User: The target is the molybdopterin dinucleotide-binding domain-containing protein from Corynebacterium: MGLLSRARQLLGLGHTPLVDFPDRFEPLDVDKLEVHTAKLSPDTEEKMVIVTTSAAALDRIAAGGAVQLRREGERDVTFVPVEREAVPVLDPKLGWIIPITPATAKELAELPKGPGEHELSALHLGLIVE

The starting binder is a nanobody: QVQLVESGGGLAQAGGSLRLSCAASGRTSSINVMAWFRQPPGKEREFVAAGTWSGGSTYYADSVKGRFTISRDNAKNTVYLQMNSLKPEDTAVYYCAAAVGFLSTDSEAYDYWGQGTQVTVSS

The two are predicted to dock like this:
Amino acid sequence: MGLLSRARQLLGLGHTPLVDFPDRFEPLDVDKLEVHTAKLSPDTEEKMVIVTTSAAALDRIAAGGAVQLRREGERDVTFVPVEREAVPVLDPKLGWIIPITPATAKELAELPKGPGEHELSALHLGLIVE
Amino acid sequence: QVQLVESGGGLAQAGGSLRLSCAASGRTSSINVMAWFRQPPGKEREFVAAGTWSGGSTYYADSVKGRFTISRDNAKNTVYLQMNSLKPEDTAVYYCAAAVGFLSTDSEAYDYWGQGTQVTVSS
Repeated sequence: MGLLSRARQLLGLGHTPLVDFPDRFEPLDVDKLEVHTAKLSPDTEEKMVIVTTSAAALDRIAAGGAVQLRREGERDVTFVPVEREAVPVLDPKLGWIIPITPATAKELAELPKGPGEHELSALHLGLIVE
Repeated sequence: QVQLVESGGGLAQAGGSLRLSCAASGRTSSINVMAWFRQPPGKEREFVAAGTWSGGSTYYADSVKGRFTISRDNAKNTVYLQMNSLKPEDTAVYYCAAAVGFLSTDSEAYDYWGQGTQVTVSS
């Protein structure tokens, strides 16, 4: 639980985000940022949240801290370190919130460099590097 | 291929409590998000609460936070909405919804819906 979230809890002030949001994160402006959802196959209702971004962003996310990707005209995408698996969340004010466990961060760090499409073992998450 | 059935609605007095249930059946193994929405008379359907099937996270609309609690019983494939400190403004048809993949306050993100249960809170 971040200090800002605890302070808001104690004071009862302002809008509470849908999830605990980190009080510190690294903002990163990127030239490639899209999020879309897709079914895993025509035979399932299971959906993945697929983030398209640059290889530089991947390296920063894989380092294991909280990172907020920003692109003009797009919703922000914030990768948040968590201890337990959780689903992505689309928050009406904060945009996409993508939980990243240490296992997912390690998986990201081991991906091939350069362009590619990756289905991660993390809960319902895909990554396209362009 | 998933059916959701709500129950537990009815009449309550202001300040009272009700507990709604949403039983899921069919191919429920892929569902990982359950939510409650409500439609007050003459208004659009609005988000109330959501949680993950694994129990990792719960989320609430500002208007119900501190008063309503979402919970689940995985053994029964059932999600509950405990509604305390009820207000006349809570009068609505309450719908259970389910999704696979991500949690959202947008009703269009949800693939499966129940038929709804009426909750009426009198002054």

Where does it sit?

Model: Mainly across target loops and nearby strands. In the binder's CDR3 loop, Phe102 rests against target Thr37, Val49, Pro88 and Trp96, Leu103 pairs with the target's backbone, and Asp111 forms a salt bridge with target Lys47. Numbering is sequential along each chain and follows no antibody scheme. All structures and binding outcomes here are computed predictions, not measurements.

User: The first trial puts methionine in place of Thr58, which grazes target Leu18, and tryptophan in place of Leu103, which touches target Val89 and makes backbone hydrogen bonds with Pro88 and Leu90. Would the binder bind better or worse?

Model: Far worse, by prediction, with no reliable pose. Tryptophan may be too bulky for the backbones to pair, though methionine could share the blame.

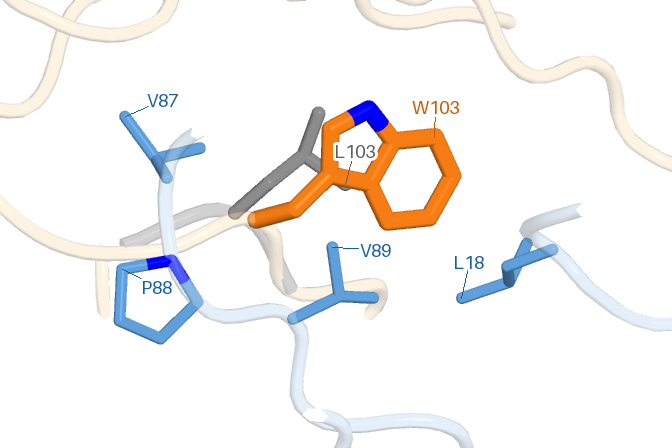
Tryptophan in place of Leu103, overlaid on the earlier pose near target Pro88 and Val89, with the old side chain gray, the new one orange and target residues blue. Here and below, any dashes link polar atoms that lie close in one sampled model; the text counts only contacts that most of the models share.

User: Next come asparagine in place of Tyr59, which leans on target Leu18, and leucine in place of Ala109, which brushes target Lys47. Say what they do to the interaction.

Model: They are predicted to loosen it greatly, leaving the binder's placement uncertain. Lost aromatic packing or crowding near the lysine could be responsible.

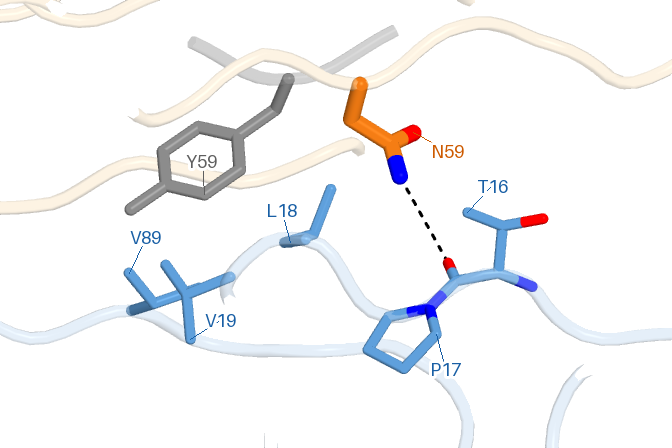
Asparagine in place of Tyr59, beside target Leu18, Val19 and Val89.

User: Take tyrosine in place of Gly101, which skims target Lys47, Val87, Pro88 and His124, and glutamate in place of Asp106, which has no lasting contact. How should this rank against the running best, still the starting design?

Model: Above it in predicted binding, so both mutations carry forward. Tyr101 lies against target Glu46, Lys47, Met48 and His124, and Glu106 forms a salt bridge with target Arg75. Binder Glu108 and Asp111 gain hydrogen bonds to target Lys47. The ring plausibly fills empty space while the longer acid reaches a positive charge.

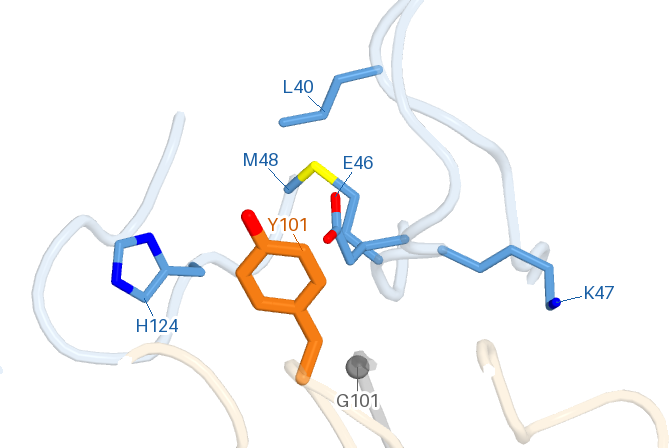
Tyrosine in place of Gly101, among target Glu46, Lys47, Met48 and His124.

User: Would you expect valine in place of Phe102 and asparagine in place of Asp111 to help engagement? The ring contacts target Thr37, Val49, Pro88 and Trp96; the acid touches target Glu46 and bonds with Lys47.

Model: No, they are expected to hinder it severely, and no convincing pose emerges. Shrinking the ring and removing the salt bridge's charge could each be costly.

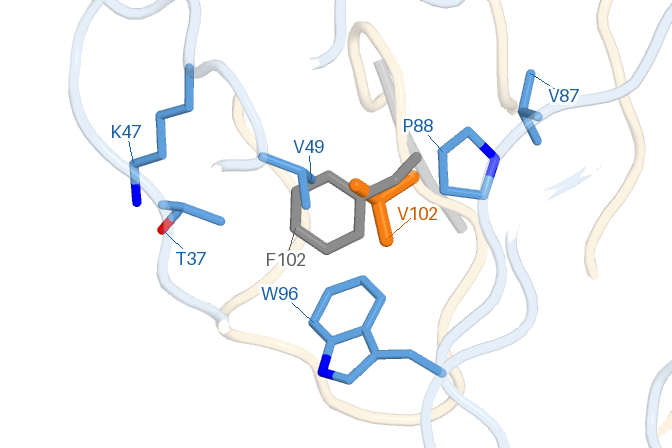
Valine in place of Phe102, near target Thr37, Val49, Pro88 and Trp96.

User: Judge phenylalanine in place of Val33 with glutamate in place of Ser104. The old residues lightly touch target Val87 and Leu90, respectively. Does binding drop?

Model: Yes, predicted binding drops sharply. Without a dependable pose the cause is unclear, but the ring may crowd the binder's loops, or the charge may sit poorly beside a leucine.

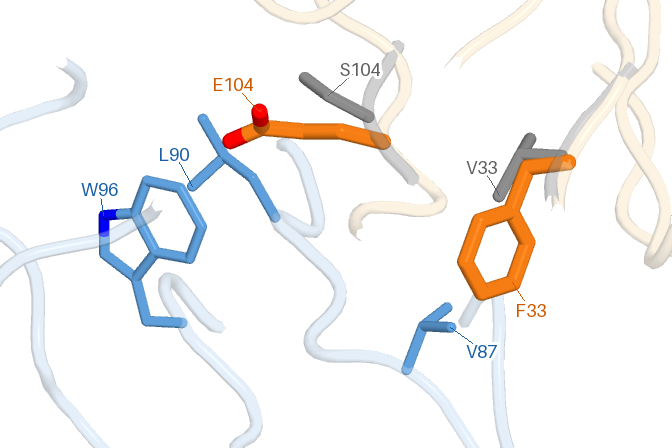
Glutamate in place of Ser104 and phenylalanine in place of Val33, overlaid on the earlier pose near target Val87, Leu90 and Trp96.

User: Consider aspartate in place of Tyr101, which covers target Glu46 through Met48 and His124, and arginine in place of Leu103, beside target Val89. Better or worse?

Model: Much worse, the prediction says, and the binder finds no clear seat. Aspartate may repel target Glu46, while arginine brings charge to a nonpolar contact.

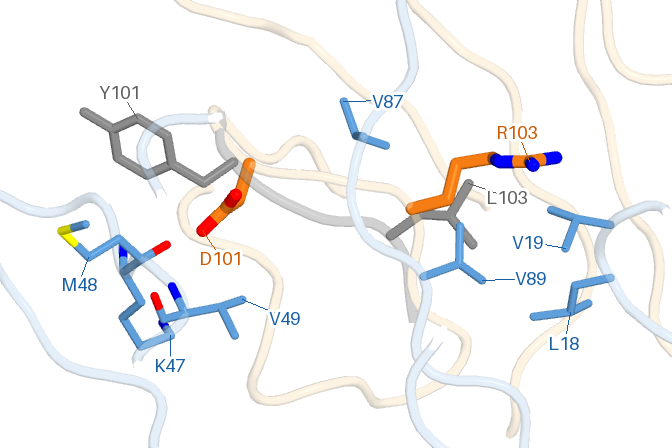
Aspartate in place of Tyr101 and arginine in place of Leu103, overlaid on the earlier pose near target Lys47, Met48 and Val89.

User: What happens to the interaction with leucine in place of Phe102, on the target's Val49 and Trp96 patch, and methionine in place of Thr105, which meets target Leu18 and Pro92?

Model: The modelled interaction loosens greatly, with no trustworthy pose. Both replacements are hydrophobic, which suggests that shape matters as well as greasiness.

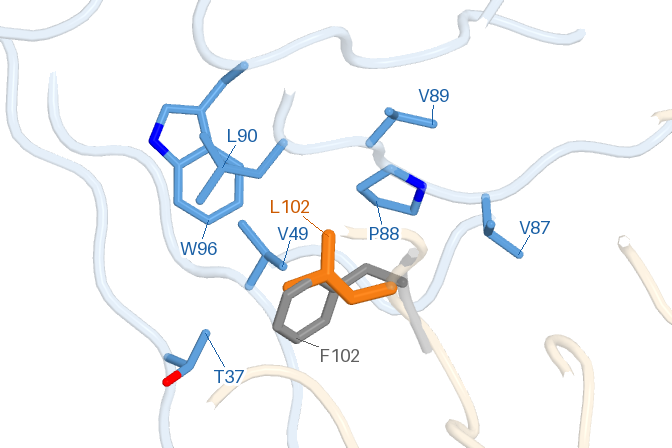
Leucine in place of Phe102, near target Thr37, Val49, Pro88 and Trp96.

User: Now glycine in place of Tyr101, whose ring lies by target Met48 and His124, and proline in place of Ser107, which has no stable contact. Where does this rank?

Model: Far below the running best in predicted binding. Gly101 only skims the target, Pro107 makes no steady contact, and binder Glu108 and Asp111 lose their hydrogen bonds to target Lys47. The ring probably helps seat the loop, although proline could also distort it.

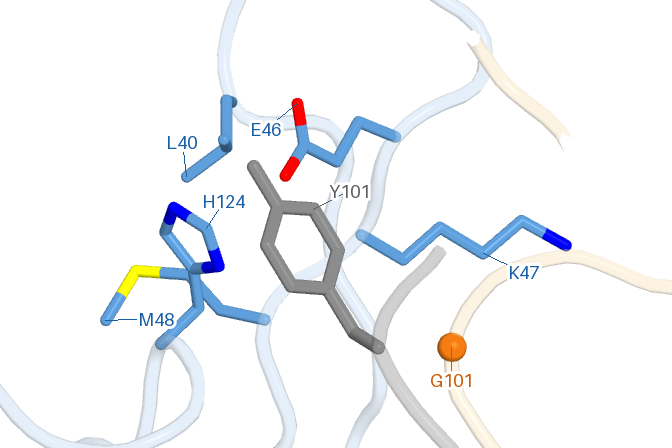
Glycine in place of Tyr101, near target Glu46, Lys47, Met48 and His124.

User: Would glycine in place of Ser54, which just reaches target Glu85, help engagement?

Model: No, predicted engagement seems unaffected, so serine stays. The faint contact disappears and evidently contributes little.

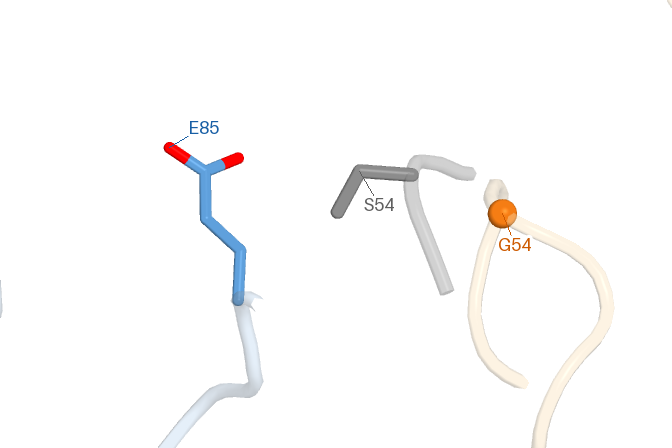
Glycine in place of Ser54, near target Glu85.

User: Judge glycine in place of Val100, which rests on target Glu46, with aspartate in place of Glu106, the partner of target Arg75. Does binding drop?

Model: No, it holds about steady in the prediction, and neither mutation is kept. The salt bridge goes, Gly100 hardly reaches target Glu46, and binder Tyr101 loses some packing. Meanwhile, binder Phe47 meets target Leu18 and binder Ser57 hydrogen-bonds to target Glu85. These may compensate, or the bridge may matter little.

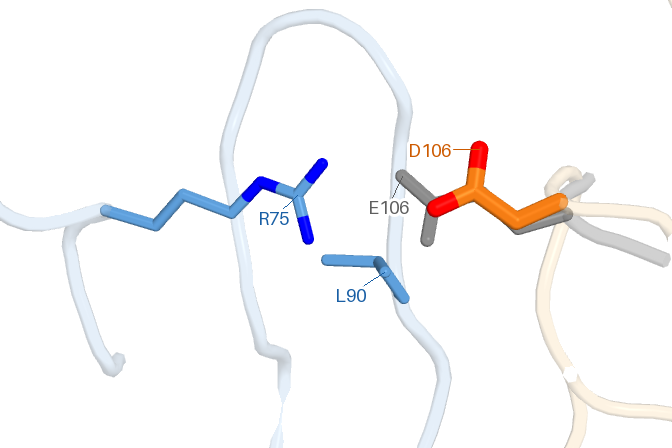
Aspartate in place of Glu106, near target Arg75 and Leu90.

User: Is binding better or worse with threonine in place of Ser104, which grazes target Leu90, and isoleucine in place of Thr105, against target Leu18 and Pro92?

Model: Better, as predicted by the model, and both join the running best. Thr104 still only grazes target Leu90, while Ile105 settles against Leu90 and Pro92. Binder Phe102 adds contact with target Met48, and binder Ala109 with target Thr37. Isoleucine plausibly suits this nonpolar loop, but its effect is not isolated.

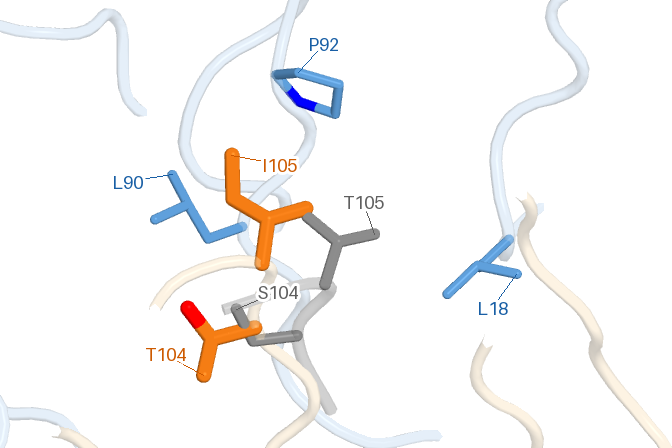
Isoleucine in place of Thr105 and threonine in place of Ser104, near target Leu18, Leu90 and Pro92.

User: Say what threonine in place of Val100, against target Glu46, does to the interaction.

Model: It loosens the predicted interaction greatly. Thr100 keeps that contact, but binder Tyr101, Ile105 and Ala109 lose theirs with target Glu46, Leu90 and Thr37, respectively. The hydroxyl may shift the loop. Since glycine is tolerated here in an earlier pair, lost local packing does not readily explain the drop.

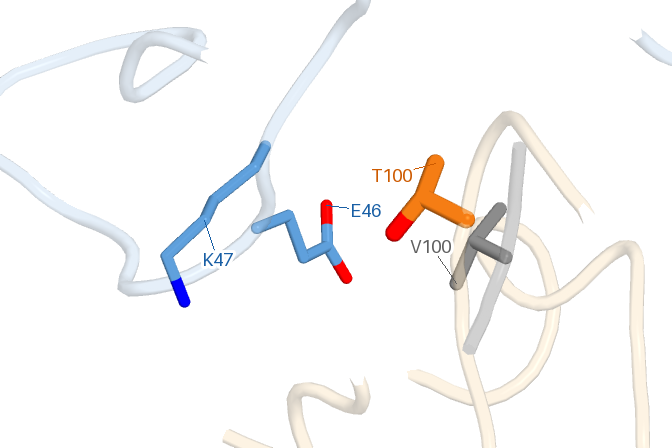
Threonine in place of Val100, beside target Glu46 and Lys47.

User: How would you rank glutamate in place of Phe102, whose contacts include target Met48, Val49 and Trp96, with leucine in place of Ile105, on target Leu90 and Pro92?

Model: Far below the running best in computed binding, and without a credible pose. Burying an acid in a largely nonpolar patch is the likelier problem, though leucine may contribute.

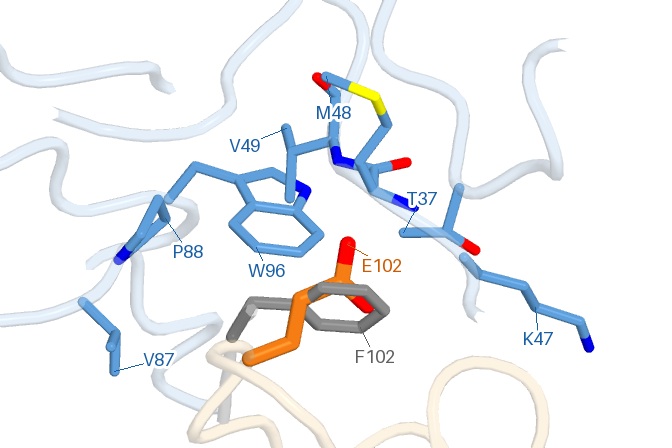
Glutamate in place of Phe102, overlaid on the earlier pose near target Thr37, Met48, Val49 and Trp96.

User: Would you expect help from threonine in place of Tyr59, on target Leu18, and histidine in place of Tyr101, on target Glu46, Met48 and His124?

Model: No, they are predicted to hinder engagement. Thr59 still meets target Leu18, and His101 trades target Glu46 for Lys47. Binder Ile105 slips from target Leu90 to Leu18, and binder Ala109 leaves target Thr37. The smaller side chains may support the loop's position less well.

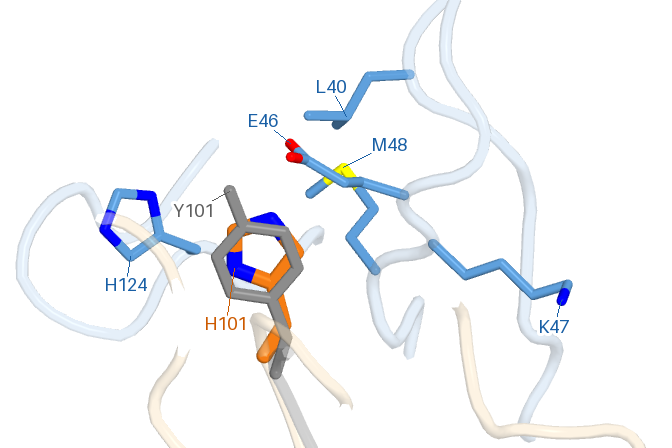
Histidine in place of Tyr101, among target Glu46, Lys47, Met48 and His124.

User: Judge valine in place of Leu103, which touches target Val89 and pairs with the backbone of Pro88 and Leu90. Does binding drop?

Model: No, predicted binding climbs greatly, making this the running best. Val103 keeps those contacts. Binder Tyr59 reaches target Val89, and binder Ala109 takes over from Glu108 in hydrogen-bonding to target Lys47, although binder Phe102 leaves target Pro88 and Trp96. Compact, beta-branched valine favors an extended backbone and may fit this pairing more easily.

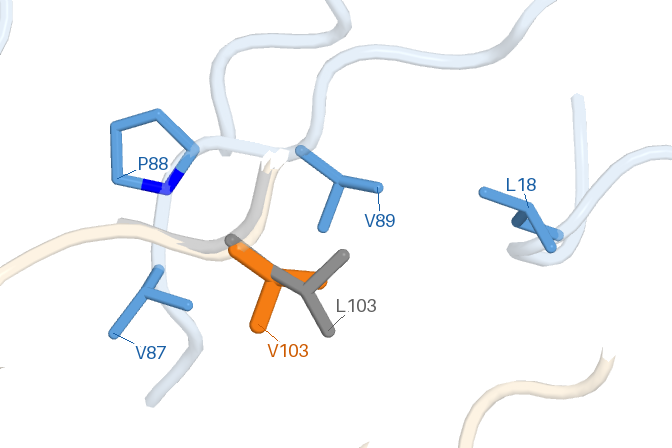
Valine in place of Leu103, near target Leu18, Val87, Pro88 and Val89.

User: Better or worse with leucine in place of Val103, on target Val89, and threonine in place of Ile105, on target Leu90 and Pro92?

Model: Far worse, according to the prediction. Leu103 keeps the backbone pairing, but Thr105 trades target Leu90 for Leu18. Binder Arg27, Asp62 and Ala109 lose polar links to target Glu45, His15 and Lys47, respectively. This fits the preference for valine just seen, with threonine's share unresolved.

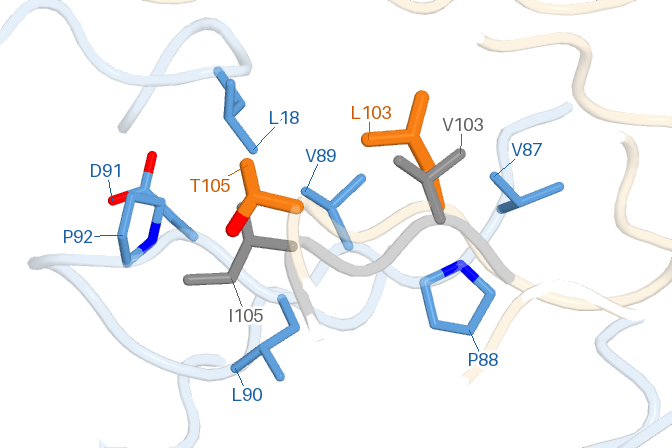
Leucine in place of Val103 and threonine in place of Ile105, near target Leu18, Val89, Leu90 and Pro92.

User: Which design comes out best overall?

Model: The one carrying Tyr101, Val103, Thr104, Ile105 and Glu106, which has a confidently modelled interface and is predicted to bind far better than the start: QVQLVESGGGLAQAGGSLRLSCAASGRTSSINVMAWFRQPPGKEREFVAAGTWSGGSTYYADSVKGRFTISRDNAKNTVYLQMNSLKPEDTAVYYCAAAVYFVTIESEAYDYWGQGTQVTVSS

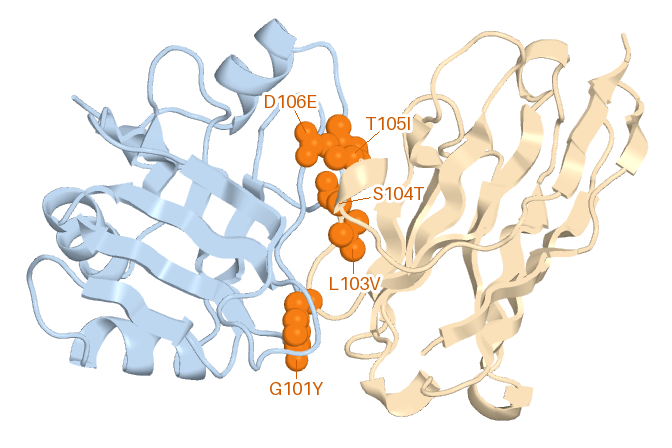
The whole final complex, with the target pale blue, the binder pale orange and side chains that differ from the start as orange spheres.

User: What does this target want from a binder?

Model: The predictions favor a CDR3 with closely fitted nonpolar side chains. They favor tyrosine at binder position 101, against target Glu46, Met48 and His124, and phenylalanine at 102, against target Thr37 and Val49, though the evidence for both comes from paired mutations. Valine at 103, with its backbone bonded to target Pro88 and Leu90, is the clearest individual gain. Threonine at 104 and isoleucine at 105 are favored together beside target Leu90 and Pro92.

Around this core, binder Tyr59 covers target Leu18, Val19 and Val89, and binder Asp111 pairs with target Lys47. The salt bridge to target Arg75 appears more dispensable. The predictions argue against threonine at binder position 100 and, less certainly because other mutations accompany them, against smaller residues at 101 or 102, extra bulk at 103, and charge anywhere from 101 through 104.